The target is the protein component of ribonuclease P from Gammaproteobacteria: MINYSFNKSLRLLDATAYKAVFDNAQLKVSKQQVLYLACKNGTATPRLGLVIAKKNVRHATQRNRIKRILRESFRLQQHQLGGIDTVVLARRGLDQLDNTALHALFNKLWQQLYEKSLKDKNKADNKAKQQSQKNS

The starting binder is a nanobody of 119 residues: QLQLQESGPGLVKPSETLSLTCTVSGGSVSEDDVAWGWIRQPPGKGLEWIGHILYEILTLYEPSLENRVTISVDTSKNQFSLKLSSVTAADTAVYYCARRDLETGFSHRGQGTLVTVSS

This is the structural model for those sequences.
């Protein structure tokens, strides 16, 4: 059975981990209501960090609702994402989306992030192959 | 045109608190998805990240400095600040304030101000 739980190993736990994503965010997906910043972490396990400031989402019940839906969407995508660390920053207006719209938005953005990660991998593989052929 | 200007005393005595202010013009310190930060360059060394602040309150600090550092925002003056307590000669450096746009990755840095820790 594939494990989809959201445990401690799937979380960015400290300031250093968040800073690393902010500094190295080679993968970005941006919408009016939310920003995904992501980088590869050199492991097989993805991690998630959340920035849902009271300035952007005033009510605690709304922040908790967004956290639950976002974490759920991440858990369901974790095996596809692989070794990607992501910080998701809430923007104003995100709390105006209902649960169905939030699920659809986050699922779409996880897919877009994954697709970008494949493009970067393909570019790196092609460069390595071309360099190897030059040396041969 | 965005401009960042450091200000504060250039000389601080050992064991006292280093206090600097960054005045932001041509932009707002309240801007979303922007990290407002402090970095420094000790004589003959590379740049060292001190910390930054997001959304006026969410701070991240270099772990080795965390117990001595406070970064805060004053929105009414469009400024953010650094306080570094219990300074020693090792804290002598050129101090820069900086803005990082988290969406684009672009960074802006002030001119820098030399702070010397000396008796």
């Amino acid at each position: 059975m594939i494990n989809y739980s959201f445990n401690k190993s799937l979380r960015l736990l400290d300031a250093t981990a968040y800073k690393a994503v902010f500094d190295n965010a080679q993968l970005k997906v941006s919408k009016q209501q939310v920003l995904y910043l992501a980088c590869k972490n050199g492991t097989a396990t993805p991690r998630l960090g959340l920035v849902i400031a009271k300035k952007n989402v005033r009510h605690a019940t709304q922040r908790n609702r967004i956290k639950r839906i976002l974490r759920e969407s991440f858990r369901l995508q974790q095996h596809q994402l692989g070794g990607i660390d992501t910080v998701v920053l809430a923007r104003r207006g995100l709390d105006q989306l209902d649960n169905t719209a939030l699920h659809a938005l986050f699922n779409k953005l996880w897919q877009q992030l994954y697709e970008k990660s494949l493009k970067d991998k393909n570019k790196a593989d092609n460069k390595a192959k071309q360099q190897s052929q030059k040396n041969s | 045109q965005l401009q960042l200007q450091e200000s504060g005393p250039g000389l601080v005595k050992p064991s006292e608190t280093l206090s600097l202010t960054c005045t932001v013009s041509g932009g707002s310190v309240s801007e979303d998805d922007v990290a407002w930060g402090w970095i420094r360059q000790p004589p003959g060394k590379g740049l060292e990240w001190i910390g930054h602040i997001l959304y006026e309150i969410l701070t991240l600090y270099e772990p080795s400095l965390e117990n001595r550092v406070t970064i805060s925002v004053d929105t009414s003056k469009n400024q953010f600040s650094l306080k570094l307590s219990s300074v020693t000669a090792a804290d002598t450096a050129v101090y820069y304030c900086a803005r990082r746009d988290l969406e684009t990755g672009f960074s802006h840095r002030g001119q820098g101000t030399l702070v010397t820790v000396s008796s």

The site combines a hydrophobic surface with several basic side chains. A target helix supplies Ala15, Tyr18, Lys19, Phe22 and Asp23, strands supply Lys28, Ser30, Leu35, Leu37, Val51 and Leu89, and loops carry Ile52 through Asn56 as well as Arg91. Residues are numbered sequentially along each chain, without an antibody numbering scheme.

At the start, the binder's CDR1 forms salt bridges through Asp32 and Asp33, CDR2 spans the target from the helix to Lys55, and CDR3 reaches target Phe22, Lys28 and Arg91. All the structures and binding changes described here are computational predictions, not experimental observations. Each mutant is made from the running best and compared with it.

The first mutant has phenylalanine in place of Leu58 in CDR2, and the modelled interaction gets stronger. The leucine only grazes target Val51, whereas the larger ring packs against it, which probably buries more hydrophobic surface. Elsewhere, binder Leu102 gains contact with target Leu37, although binder His52 loses its packing on target Phe22. Phe58 is carried forward.

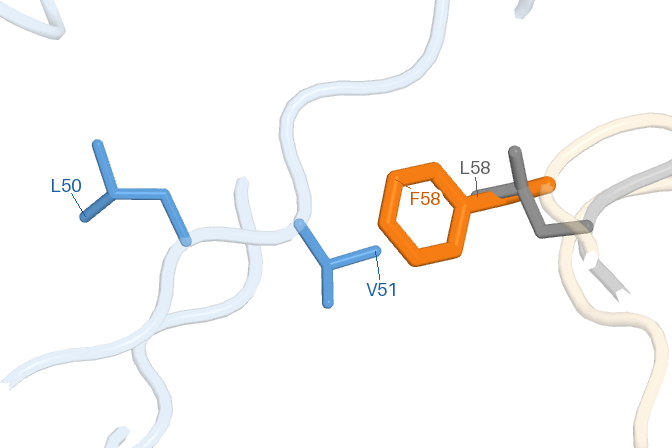
Phenylalanine in place of Leu58 beside target Leu50 and Val51, with the old side chain gray, the new one orange and the target residues blue. Dashes in these pictures mark polar contacts in a single prediction; the text follows the consensus of the predictions, so the two can differ.

The next mutant combines tyrosine in place of Leu54, methionine in place of Tyr55 and aspartate in place of Glu103. The modelled interaction gets much weaker. Position 54 still rests on target Phe22, but Met55 gives up target Val51 and Asn56. Asp103 keeps the backbone hydrogen bond to target Lys28 while losing the glutamate's hydrogen bond to target Ser30, packing on target Leu35 and salt bridge with target Arg91. The shorter acid may lack the reach, but the loss cannot be assigned to one substitution here.

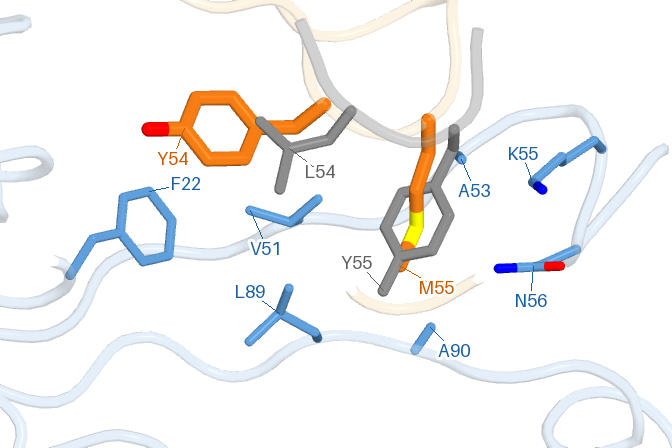
Methionine in place of Tyr55 and tyrosine in place of Leu54, with target Phe22, Val51, Ala53, Lys55 and Leu89.

Tyrosine in place of Leu102 in CDR3 makes the modelled interaction much weaker. The leucine lies against target Phe22 and Leu37. The mutant cannot be placed reliably on the target, so its contacts are unknown, but a large ring with a polar tip may fit this nonpolar spot poorly.

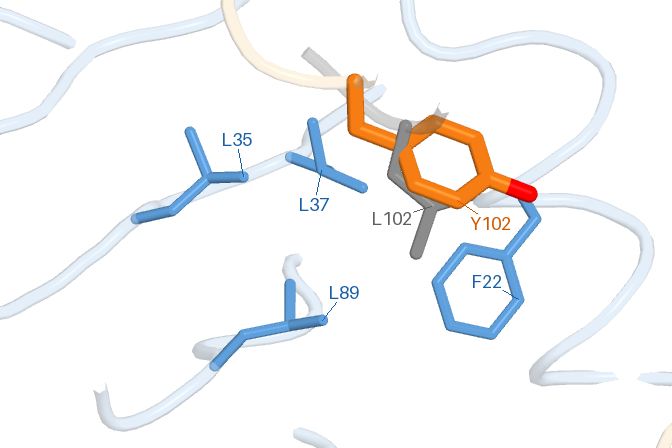
Tyrosine in place of Leu102, with target Phe22, Leu35, Leu37 and Leu89.

With phenylalanine in place of Leu102, the modelled interaction again weakens greatly. The new residue keeps target Phe22 and Leu37, reaches target Leu89 and adds a backbone hydrogen bond to target Lys28. Meanwhile binder Leu54 leaves target Phe22 and binder His52 meets it. These contacts do not explain the result, a reminder that touching more of the target need not mean fitting it better.

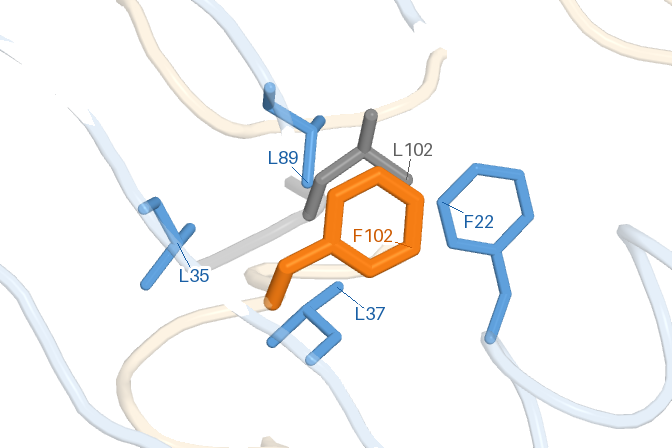
Phenylalanine in place of Leu102, with target Phe22, Leu35, Leu37 and Leu89.

Tyrosine in place of Leu54, now on its own, gives a much weaker modelled interaction. Either side chain packs against target Phe22, and the differences lie elsewhere. Binder Phe58 gains target Tyr18, but binder Trp49 and Glu56 lose their packing on target Ala15 and Lys55, respectively, and binder Arg100 loses a salt bridge with target Asp23. The bulkier residue may shift how the nanobody sits.

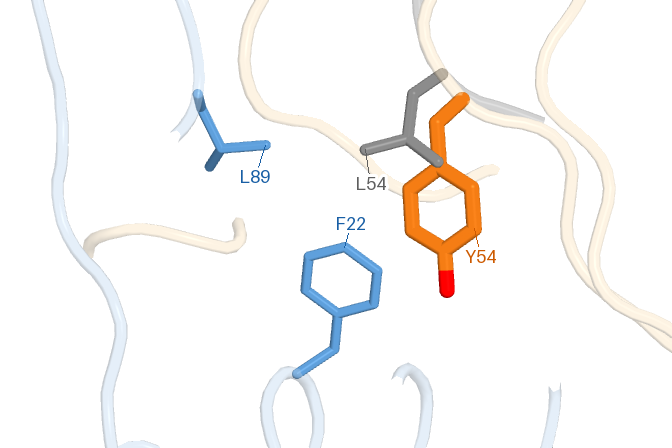
Tyrosine in place of Leu54, with target Phe22 and Leu89.

Aspartate in place of Tyr55 weakens the modelled interaction sharply. The tyrosine spreads over target Val51, Ala53, Lys55, Asn56 and Leu89, and of these the aspartate retains only Ala53 and Lys55. It forms a salt bridge with that lysine, but binder Glu56 loses its own. The mutant seems to surrender hydrophobic contact merely to exchange one charge pair for another.

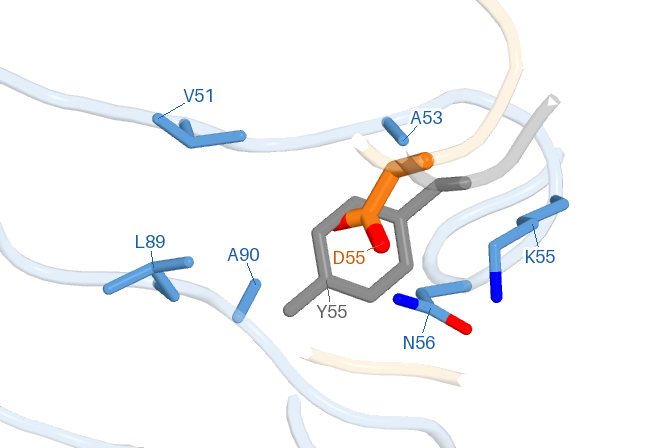
Aspartate in place of Tyr55, with target Val51, Ala53, Lys55, Asn56 and Leu89.

Valine in place of Thr104 leaves the modelled interaction about the same. The two side chains are similar in shape, and each only brushes target Lys28. Binder Arg100 gains hydrogen bonds to the backbone of target Phe22 and Asp23, with no evident net benefit, and Thr104 stays.

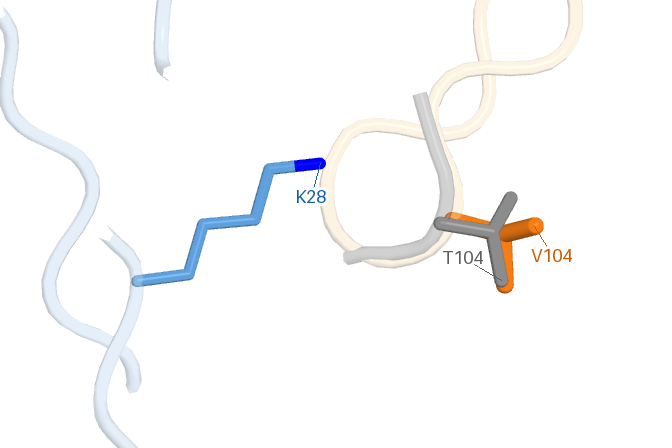
Valine in place of Thr104, beside target Lys28.

Another mutant carries phenylalanine in place of Leu54, valine in place of Ile57 and glutamine in place of Leu102. Its modelled interaction is much weaker, and no dependable arrangement of the complex emerges. In the running best, both leucines touch target Phe22, while Ile57 hardly meets target Ala53. Added bulk at 54 or polarity at 102 could be responsible, but the effects are not separated.

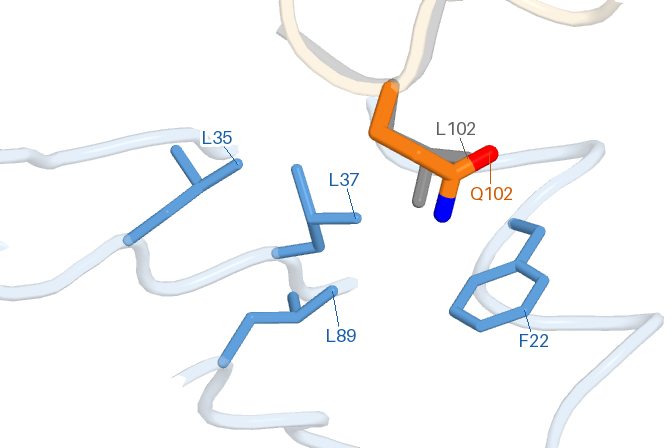
Glutamine in place of Leu102, laid onto the earlier design's pose, with target Phe22, Leu35, Leu37 and Leu89.

With glycine in place of Leu60, the modelled interaction gets far weaker. The leucine covers Ala15, Tyr18 and Phe22 along one face of the target helix. The mutant's position on the target is uncertain, but glycine has no side chain to offer that face, and it may also loosen the binder's backbone.

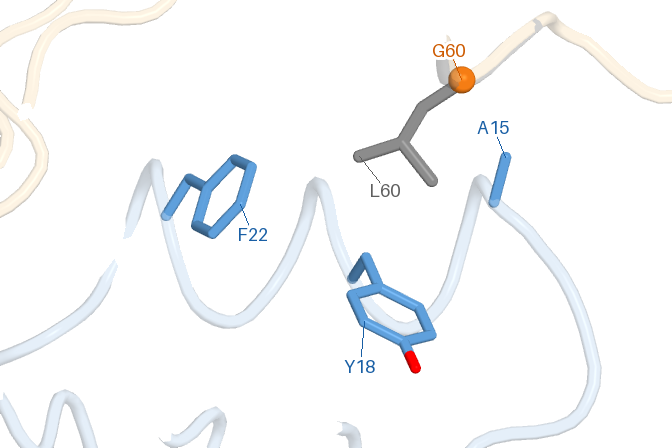
Glycine in place of Leu60, laid onto the earlier design's pose, with target Ala15, Tyr18 and Phe22.

Glutamate in place of Leu102 produces a much weaker modelled interaction, with no trustworthy binding geometry. A carboxylate taking the leucine's place against target Phe22 and Leu37 would presumably pay heavily for shedding water. Together with the aromatic mutants, this suggests that position 102 needs both nonpolar character and moderate size.

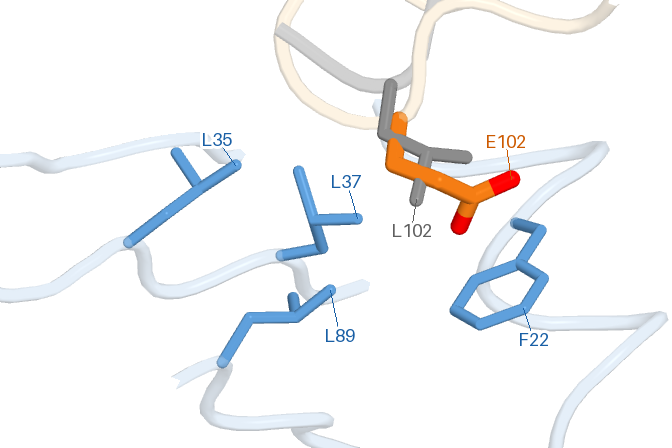
Glutamate in place of Leu102, laid onto the earlier design's pose, with target Phe22, Leu35, Leu37 and Leu89.

Valine in place of Gly105 makes the modelled interaction far weaker. Neither residue does more than skim target Lys28, but binder Glu103 loses its backbone hydrogen bond to that lysine. Glycine can adopt backbone angles that valine disfavors, so its likely role is to let CDR3 take the shape that bond requires.

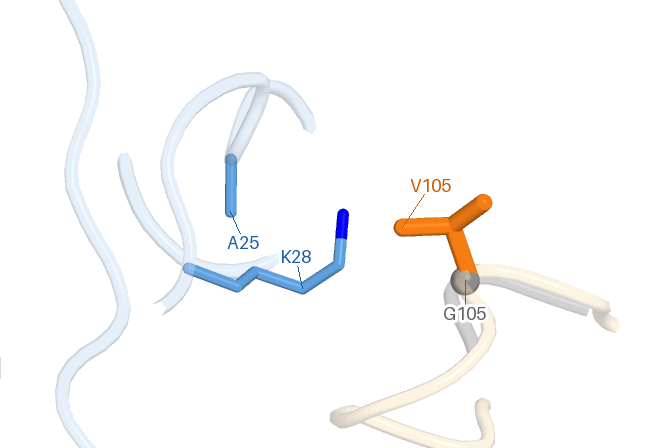
Valine in place of Gly105, with target Ala25 and Lys28.

Threonine in place of the binder's Ser30, asparagine in place of Asp33 and arginine in place of His52 together weaken the modelled interaction. Thr30 preserves the backbone hydrogen bond to target Lys55, and Arg52 forms a salt bridge with target Asp23 where the histidine makes little contact. Asn33 still touches target Leu35 but, being neutral, loses the salt bridge with target Arg91. That loss is a plausible cause, though it is not tested alone.

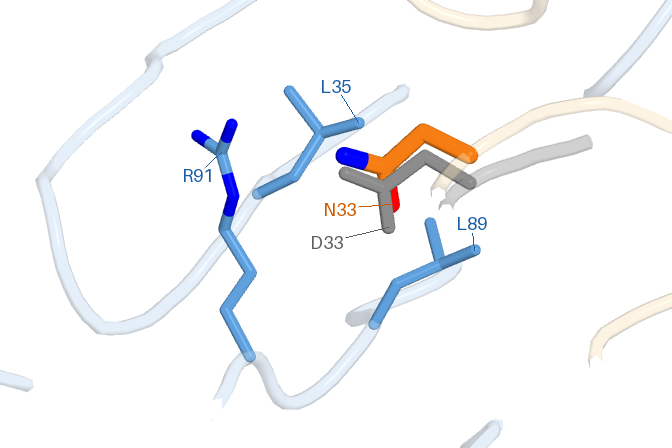
Asparagine in place of Asp33, with target Leu35, Leu89 and Arg91.

With tyrosine in place of the binder's Ala35 in CDR1, the modelled interaction becomes much weaker. The alanine has no consistent contact with the target, and the mutant yields no reliable complex to inspect. There may simply be too little room for so large a ring.

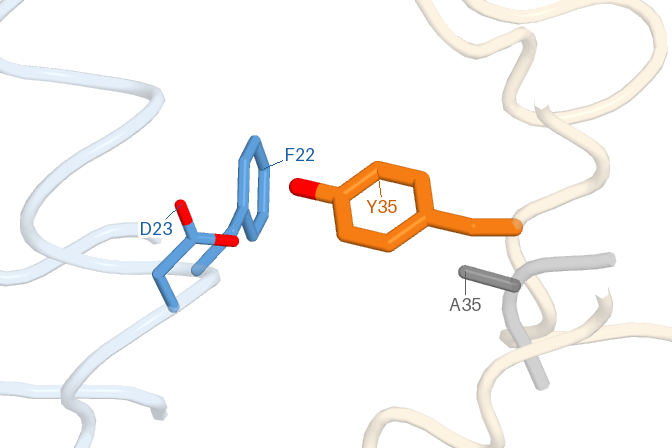
Tyrosine in place of binder Ala35, with target Phe22 and Asp23.

Glutamate in place of Ile57 strengthens the modelled interaction. The isoleucine scarcely reaches target Ala53, whereas the glutamate packs against target Ala53 and Lys54 and hydrogen bonds to the Lys54 backbone. An acid that can accept hydrogen bonds plausibly suits this lysine-rich loop better than a hydrocarbon does. Although binder Glu103 loses its packing on target Leu35, Glu57 joins Phe58 in the running best.

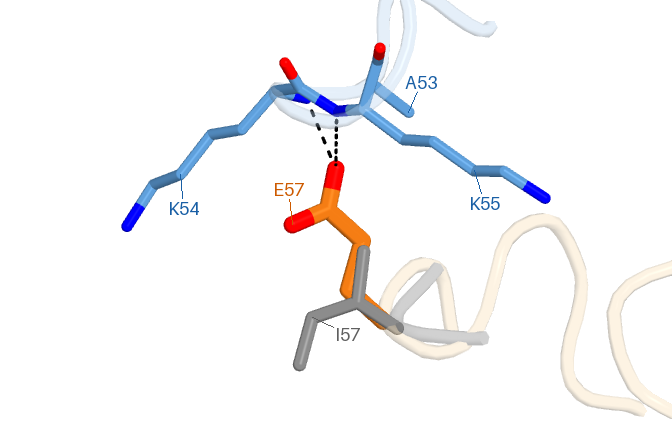
Glutamate in place of Ile57, with target Ala53, Lys54 and Lys55.

With glutamate in place of Asp33, the modelled interaction is essentially unchanged. Both acids touch target Leu35 and form a salt bridge with target Arg91, and the longer one also packs against the arginine. Binder His52 and Glu103 regain target Phe22 and Leu35, respectively, while binder Tyr55 loses target Leu89. The changes may offset one another, and the running best keeps Asp33.

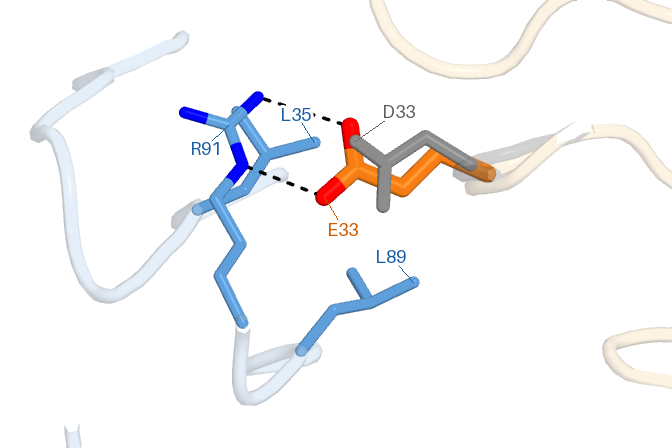
Glutamate in place of Asp33, with target Leu35, Leu89 and Arg91.

The next mutant combines glutamate in place of Asp33, leucine in place of Ala35 and phenylalanine in place of Tyr55. The modelled interaction gets stronger. Glu33 again adds packing to the salt bridge with target Arg91. The binder's new Leu35 reaches target Phe22, which the alanine does not, and Phe55 keeps the tyrosine's contacts with target Val51, Ala53, Lys55 and Leu89.

Other contacts rearrange too: binder His52 gains target Phe22, binder Leu54 moves from Phe22 to target Val51, and binder Phe58 gains target Ile52, while binder Trp49 and Glu57 lose some packing. Since Glu33 alone makes no clear difference, the gain probably involves position 35, position 55 or the combination. All three substitutions are carried forward.

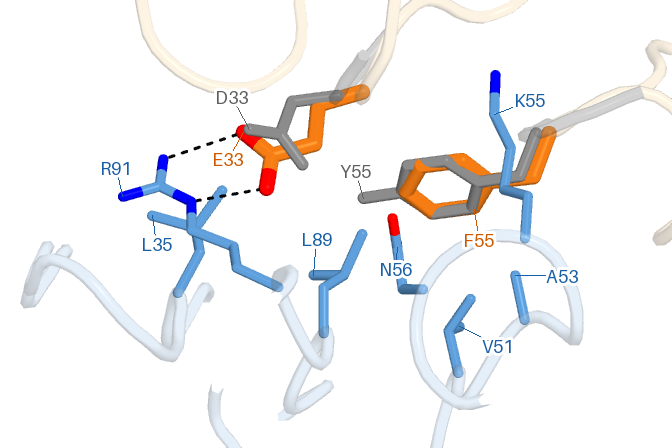
Phenylalanine in place of Tyr55 and glutamate in place of Asp33, with target Leu35, Val51, Ala53, Lys55, Leu89 and Arg91.

In this new background, tyrosine in place of Leu54 makes the modelled interaction weaker. The ring keeps target Val51 and adds target Leu89, but binder Phe55 loses Val51. Target Lys55 loses its hydrogen bond with binder Ser30 and its salt bridge with binder Asp32, and new contacts with target Asn56 apparently do not compensate. As before, extra bulk at 54 seems to disturb contacts elsewhere, and the leucine stays.

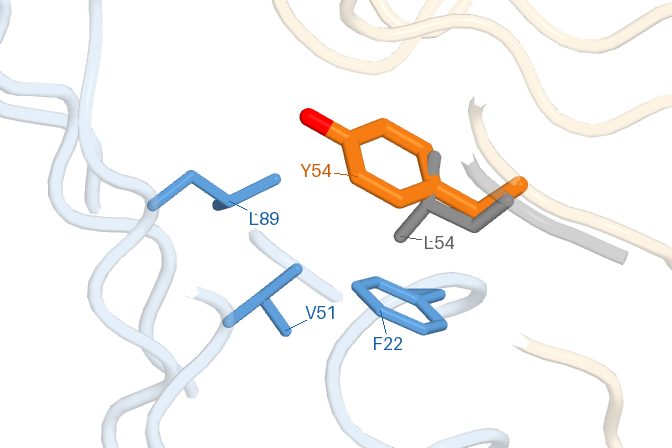
Tyrosine in place of Leu54, with target Phe22, Val51 and Leu89.

The best design overall carries Glu33, Leu35, Phe55, Glu57 and Phe58. Its modelled interaction is much stronger than that of the starting nanobody, and its interface is predicted with confidence.

Its sequence is: QLQLQESGPGLVKPSETLSLTCTVSGGSVSEDEVLWGWIRQPPGKGLEWIGHILFEEFTLYEPSLENRVTISVDTSKNQFSLKLSSVTAADTAVYYCARRDLETGFSHRGQGTLVTVSS

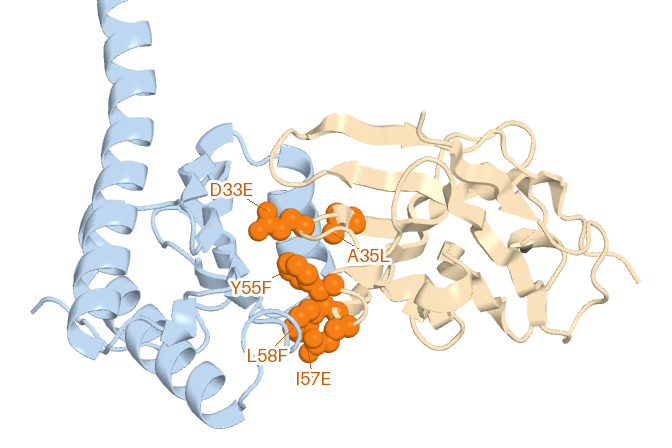
The whole final complex, with the target pale blue, the binder pale orange and the side chains that differ from the start as orange spheres.

Against this target, the predictions favor hydrophobic side chains of closely matched size. Leucines at binder positions 35, 60 and 102 gather on target Phe22, with Leu60 extending along the helix and Leu102 reaching target Leu37. Target Val51 and its neighbors are covered by leucine at binder position 54 and aromatic rings at 55 and 58.

Around that hydrophobic surface, the predictions favor acids. Binder Asp32 and Glu56 pair with target Lys55, Glu103 and either acid at binder position 33 pair with target Arg91, and binder Glu57 hydrogen bonds to the backbone of target Lys54. Glycine at 105 appears to support the CDR3 backbone bond to target Lys28, while position 104 accepts threonine or valine.

The predictions disfavor tyrosine at binder positions 35 and 54, an aromatic ring or an acid at 102, aspartate at 55, valine at 105 and removal of the side chain at 60. Giving up a salt bridge to target Arg91 also looks unfavorable, though that evidence comes only from combined substitutions.